Side-chain changes in a nanobody against muconolactone delta-isomerase

The target was muconolactone delta-isomerase from Actinomycetes, and the chain used here may represent a single domain of it. The binder was a nanobody (VHH) of 119 residues.

Target sequence: MREFLVQITTTVPEGTAQEEVDRRRADEAVRARELAATGNLARLWRPVGESRSIGVWRAADEAELREKVLGTLPLSPWMSFDVTALDPHPNDPGPAKG

Starting nanobody: EVQLVESGGGVVQPGRSLRLSCAASGFSLSTGASSWVRQAPGKGLEWIGDIYPLGRTYYNPSLKSLVTISRDDSTNTLYLQMNSLRAEDTAIYYCAKRFLTSKGNITLWGKGTLVTVSS

The site combined a charged helical stretch of the target, including Arg23, Arg24, Asp27 and Arg31, with a segment running from Arg66 to Phe81 through helix, loop and strand. The nanobody met it mainly with its binding loops, CDR1, CDR2 and CDR3. Residues are numbered sequentially along each chain, without an antibody numbering scheme.

No affinity measurements support what follows; the structures and outcomes are all predictions. Each mutant was made from the best design up to that point, called the template, and compared with it.

1. The p.Tyr58Pro change in CDR2 was disfavored by the calculation. In the template, Tyr58 lay against target Arg23, Arg24, Asp27 and Pro74 and hydrogen-bonded to Asp27. Proline lacks both the aromatic ring and the hydroxyl, and it constrains the backbone. Any of these differences could have mattered, but the mutant could not be placed reliably on the target.

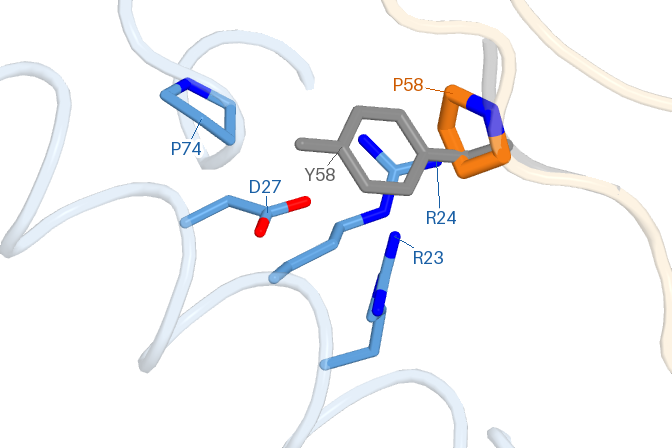
The p.Tyr58Pro mutant laid onto the template's pose, with the old side chain in gray, the new one in orange and target Arg23, Arg24, Asp27 and Pro74 in blue. Each close-up shows one of several predicted models, with close polar atoms joined by dashes; some don't hold up in repeat predictions, and the text doesn't count them.

2. With p.Arg56Tyr, also in CDR2, the modelled interaction got weaker. The binder's arginine had rested against target Asp27, and the tyrosine version gave no dependable binding geometry. Removing a positive charge from beside an acidic residue is a plausible cause.

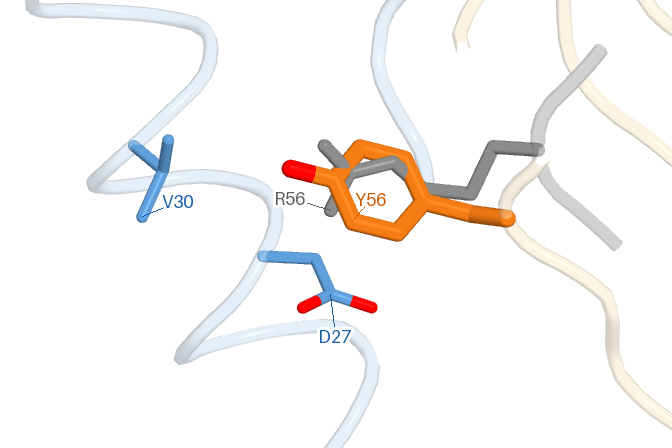
The p.Arg56Tyr change beside target Asp27 and Val30.

3. The CDR3 pair p.Arg98Met + p.Leu100Phe was strongly favored by the calculation and became the template. Met98 touched target Pro77 as arginine had, but offered that nonpolar ring an uncharged neighbor. Leu100 had contacted target Arg66, Leu70 and Phe81, whereas Phe100 lay against Gly71, Ser76 and Phe81 and made a backbone hydrogen bond to Arg66. Better nonpolar packing may explain the gain, though the credit cannot be divided between the changes.

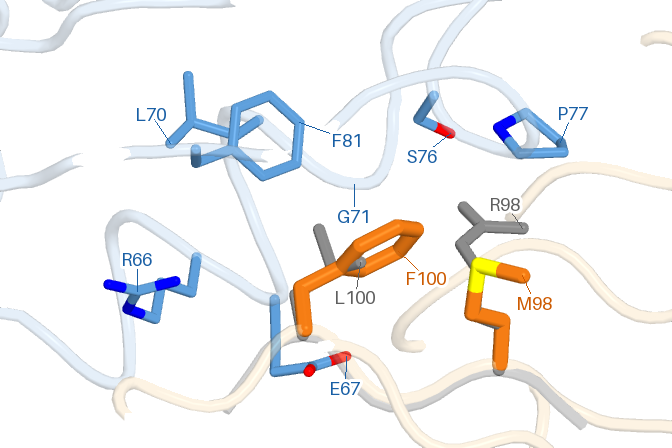
The p.Arg98Met + p.Leu100Phe changes among target residues including Arg66, Gly71, Ser76, Pro77 and Phe81.

4. Adding a hydroxyl in CDR3 through p.Phe99Tyr was expected to reduce affinity. Either ring only grazed target Glu67, and the mutant even gained a salt bridge from binder Lys64 to target Glu19. The contacts do not explain this result.

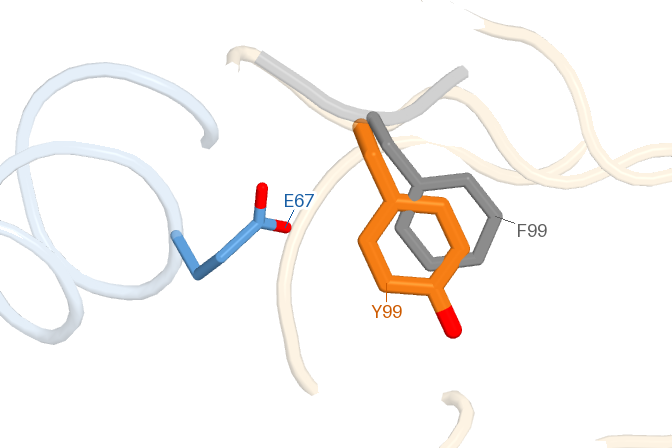
The p.Phe99Tyr change next to target Glu67.

5. The calculation disfavored p.Gly32Val + p.Leu54Asn, in CDR1 and CDR2 respectively. Val32 pressed against target Glu67, which glycine had hardly reached, and binder Phe99 also settled against it. Position 54 stayed marginal, brushing target Glu34 instead of Arg31. Meanwhile, binder Tyr52 lost its hydrogen bonds to target Arg24 and the Pro74 backbone, along with its contact with Pro77. That disturbance may have outweighed the new packing, and either change could have caused it.

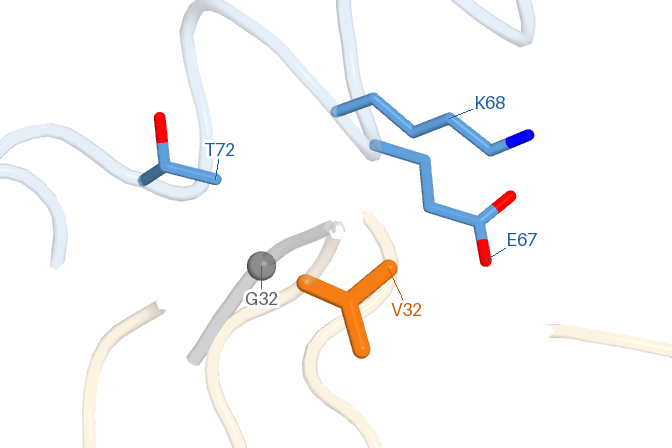
The p.Gly32Val change near target Glu67, Lys68 and Thr72, with the template laid onto the mutant's pose.

6. Enlarging a CDR3 ring with p.Phe100Trp weakened the modelled interaction. Tryptophan kept phenylalanine's contacts with target Arg66, Gly71, Ser76 and Phe81, and added hydrogen bonds to Glu67 and the Ser76 backbone. Nothing in these contacts accounts for the loss, although the bulkier ring may have fitted less comfortably.

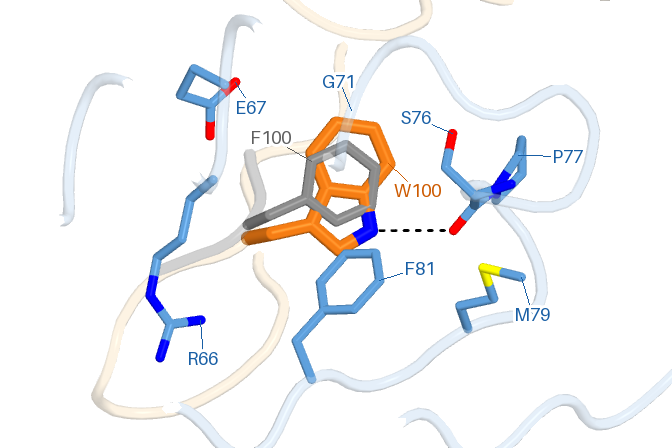
The p.Phe100Trp change with target residues including Arg66, Glu67, Gly71, Ser76 and Phe81.

7. The p.Tyr58Trp mutant was strongly disfavored by the calculation. The template's tyrosine sat among target Glu20, Arg23, Arg24, Asp27 and Pro74, hydrogen-bonded to Asp27, while the mutant yielded no trustworthy complex. An aromatic ring alone was apparently insufficient, which suggests that tyrosine's size, its hydroxyl or both mattered.

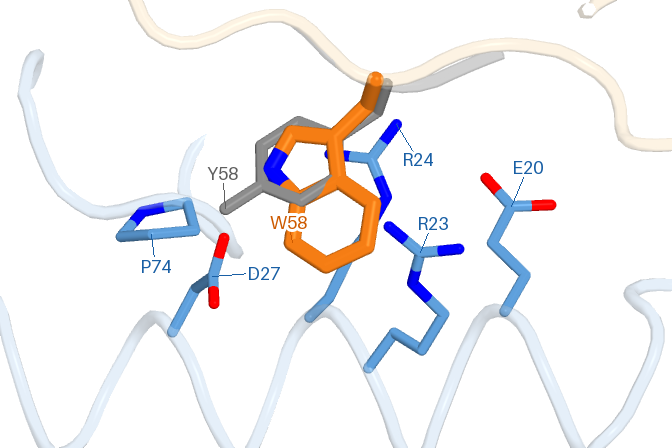
The p.Tyr58Trp change amid target Glu20, Arg23, Arg24, Asp27 and Pro74.

8. Combining p.Tyr58His + p.Met98Arg was expected to reduce affinity sharply. Histidine is shorter than the tyrosine that had reached target Asp27, and arginine restored a charge where methionine had met target Pro77. With no reliable placement for the mutant, and neither change tested alone on this template, the blame could not be assigned.

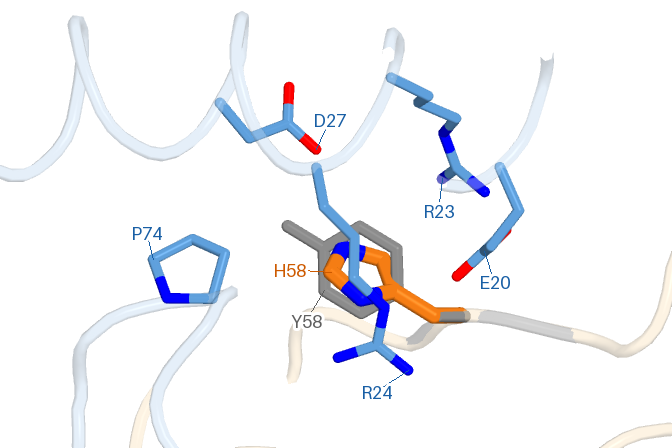
The p.Tyr58His change laid onto the template's pose, with target Glu20, Arg23, Arg24, Asp27 and Pro74.

9. With p.Phe100Arg, the modelled interaction got much weaker. Phenylalanine had nestled against target Gly71, Ser76 and Phe81, and the mutant's position on the target was uncertain. A flexible, charged side chain probably suited this uncharged patch poorly, especially with target Arg66 nearby.

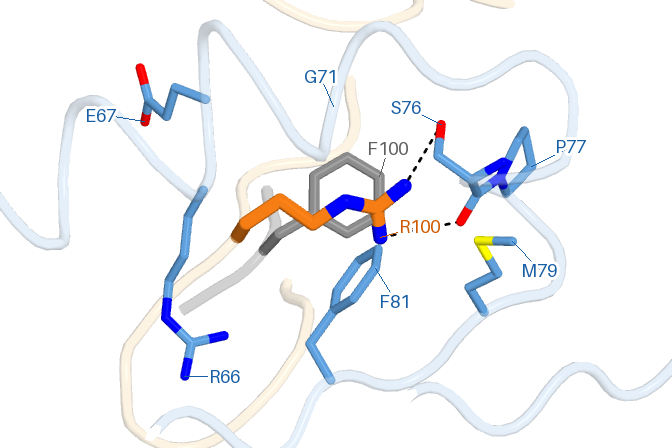
The p.Phe100Arg change near target residues including Arg66, Gly71, Ser76 and Phe81.

10. The CDR2 change p.Leu54Trp was expected to enhance affinity and was carried forward. Leucine had only skimmed target Arg31, but tryptophan spread across Arg31, Thr72 and Pro74. Binder Tyr52 also exchanged its contact with target Pro77 for hydrogen bonds to Ser76 and the Leu73 backbone. A broad indole ring packs well against arginine and proline, and it likely covered surface that leucine could not reach.

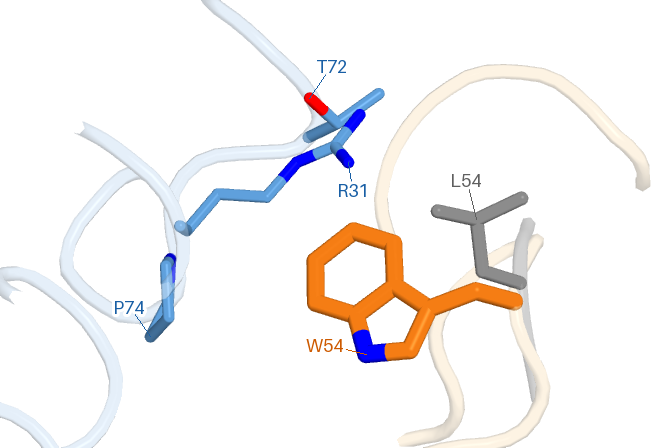
The p.Leu54Trp change with target Arg31, Thr72 and Pro74.

11. Removing a CDR2 hydroxyl with p.Tyr52Phe left the modelled interaction essentially unchanged, and the template kept its tyrosine. The hydrogen bonds to target Arg24, Ser76 and the backbone of Leu73 and Pro74 disappeared, as did the backbone bond from binder Thr57 to target Arg23. The ring still lay on target Thr72, Leu73 and Pro74, and now touched Pro77. Packing may have been this position's main contribution, since interface hydrogen bonds often just replace bonds to water.

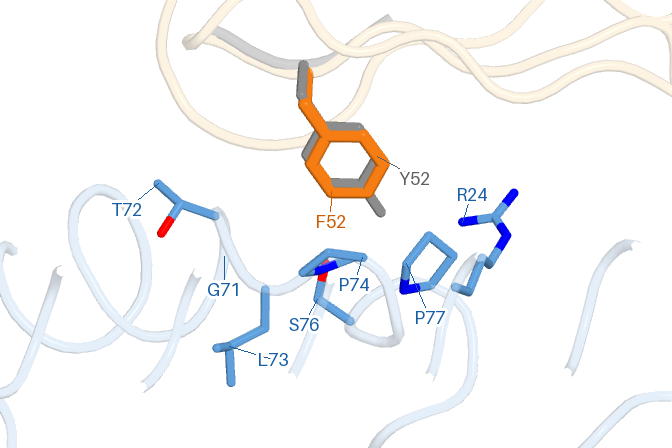
The p.Tyr52Phe change with target residues including Arg24, Thr72, Leu73, Pro74, Ser76 and Pro77.

12. The calculation strongly disfavored p.Phe99Ile. Phenylalanine had made only glancing contact with target Glu67, and isoleucine had no consistent partner on the target. However, the binder's neighboring Phe100 lost its backbone hydrogen bond to target Arg66. Together with the tyrosine result, this suggests that Phe99 helped shape CDR3 in a way that neither a branched chain nor a more polar ring reproduced.

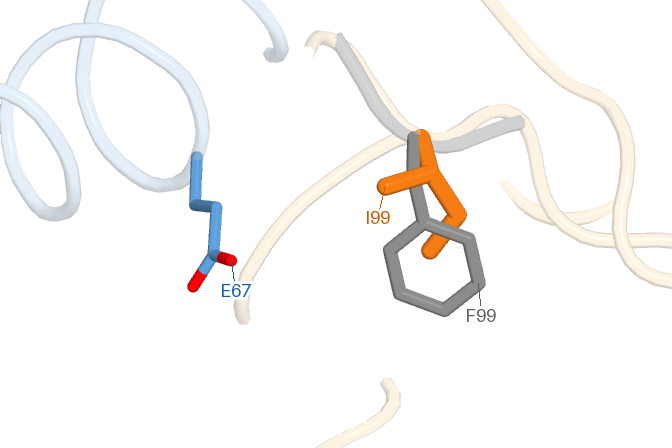
The p.Phe99Ile change beside target Glu67.

13. The p.Tyr58Val mutant was expected to reduce affinity greatly. No convincing complex emerged, but valine is probably too short to span target Arg23, Arg24 and Pro74, and its side chain cannot hydrogen-bond to Asp27. As with the earlier replacements here, tyrosine's particular shape and polar tip were missing.

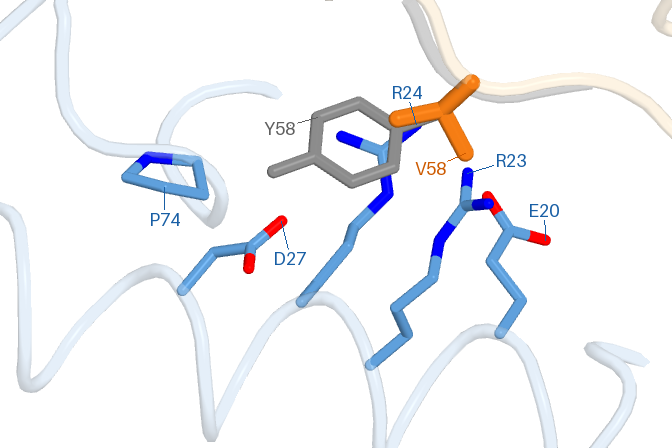
The p.Tyr58Val mutant laid onto the template's pose, showing target Glu20, Arg23, Arg24, Asp27 and Pro74.

14. With p.Tyr59Asp + p.Met98Phe, spanning CDR2 and CDR3, the modelled interaction became far weaker. Tyr59 had no lasting contact with the target, whereas Asp59 made a backbone hydrogen bond to target Arg23, and binder Thr57 lost its own. Phe98 touched target Pro77 as methionine had. Binder Tyr52 also met Pro77, but gave up its bonds to target Ser76 and the Leu73 backbone. Similar losses had cost little in mutant 11, so the contacts leave the cause unclear, and neither change can be singled out.

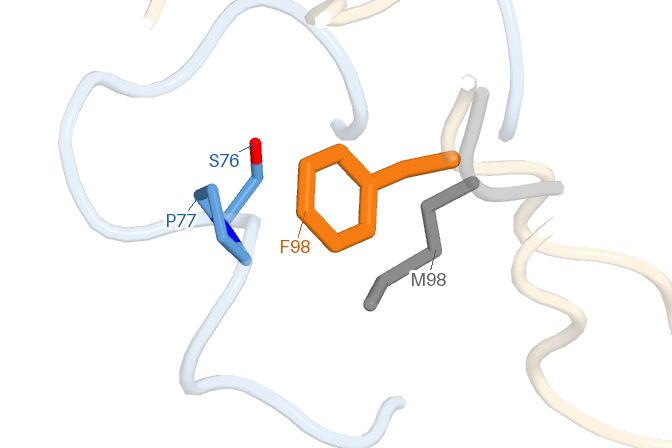
The p.Met98Phe change next to target Ser76 and Pro77.

15. In CDR1, p.Thr31Asp was favored by the calculation and joined the template. Threonine had leaned on target Lys68, and aspartate kept that contact while adding a salt bridge to it. Placing a negative charge beside the lysine's positive one is the likely source of the gain.

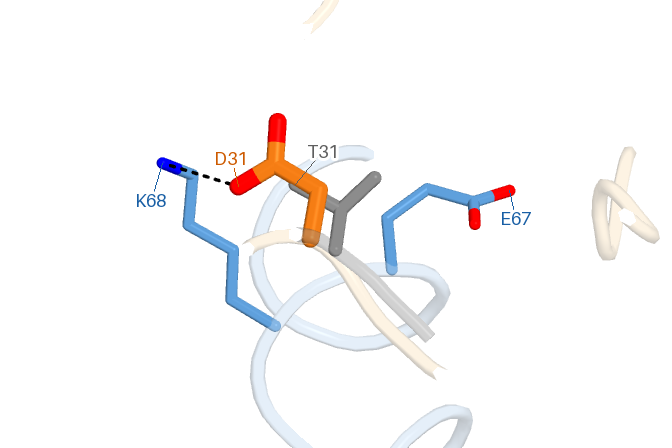
The p.Thr31Asp change with target Glu67 and Lys68.

16. The CDR3 change p.Asn105Val weakened the modelled interaction. Asparagine had hydrogen-bonded to the backbone of target Met79, in a strand, while valine made no persistent contact. Binder Asp31 also lost its packing against target Lys68. The strand's backbone seems to have called for a polar partner, which valine's side chain could not provide.

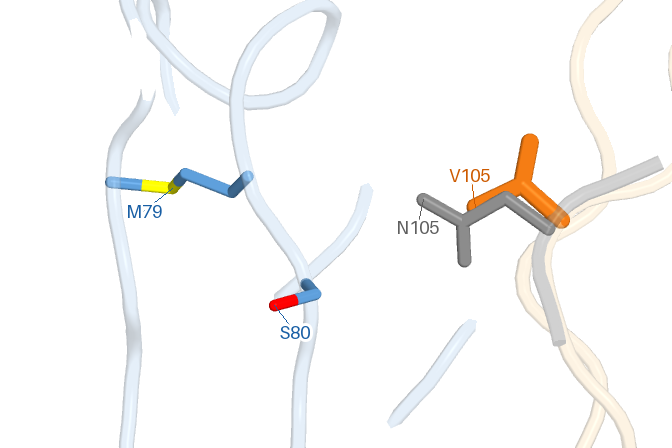
The p.Asn105Val change near target Met79 and Ser80.

The best design overall was mutant 15, carrying p.Thr31Asp + p.Leu54Trp + p.Arg98Met + p.Leu100Phe. The calculation strongly favored it over the starting nanobody, and its interface was predicted with confidence.

Final nanobody: EVQLVESGGGVVQPGRSLRLSCAASGFSLSDGASSWVRQAPGKGLEWIGDIYPWGRTYYNPSLKSLVTISRDDSTNTLYLQMNSLRAEDTAIYYCAKMFFTSKGNITLWGKGTLVTVSS

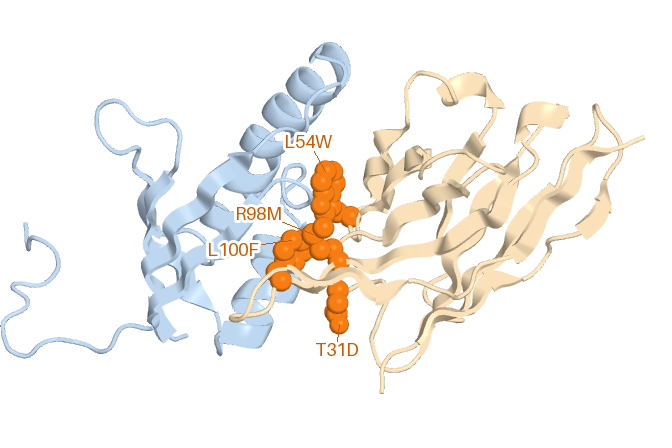
The whole final complex, with the target in pale blue, the binder in pale orange and the side chains that differ from the start as orange spheres.

For this target, the predictions favor a binder with aromatic side chains of the appropriate size. In CDR2, that means Tyr58 against the target's charged helix and hydrogen-bonded to Asp27, Trp54 against target Arg31 and Pro74, and either tyrosine or phenylalanine at position 52. In CDR3, they favor Met98 and Phe100 together, facing target Pro77 and Phe81 respectively, with Phe99 retained between them.

Around this core, the predictions favor matched polar partners: binder Asp31 for target Lys68, and binder Asn105 for the target's Met79 backbone. The final model also paired binder Asp50, Arg56 and Lys97 with target Arg24, Asp27 and Glu67 respectively, though only Arg56 among them was varied. The calculations argue against replacing binder Tyr58, and against tyrosine at 56, tyrosine or isoleucine at 99, tryptophan or arginine at 100, and valine at 105.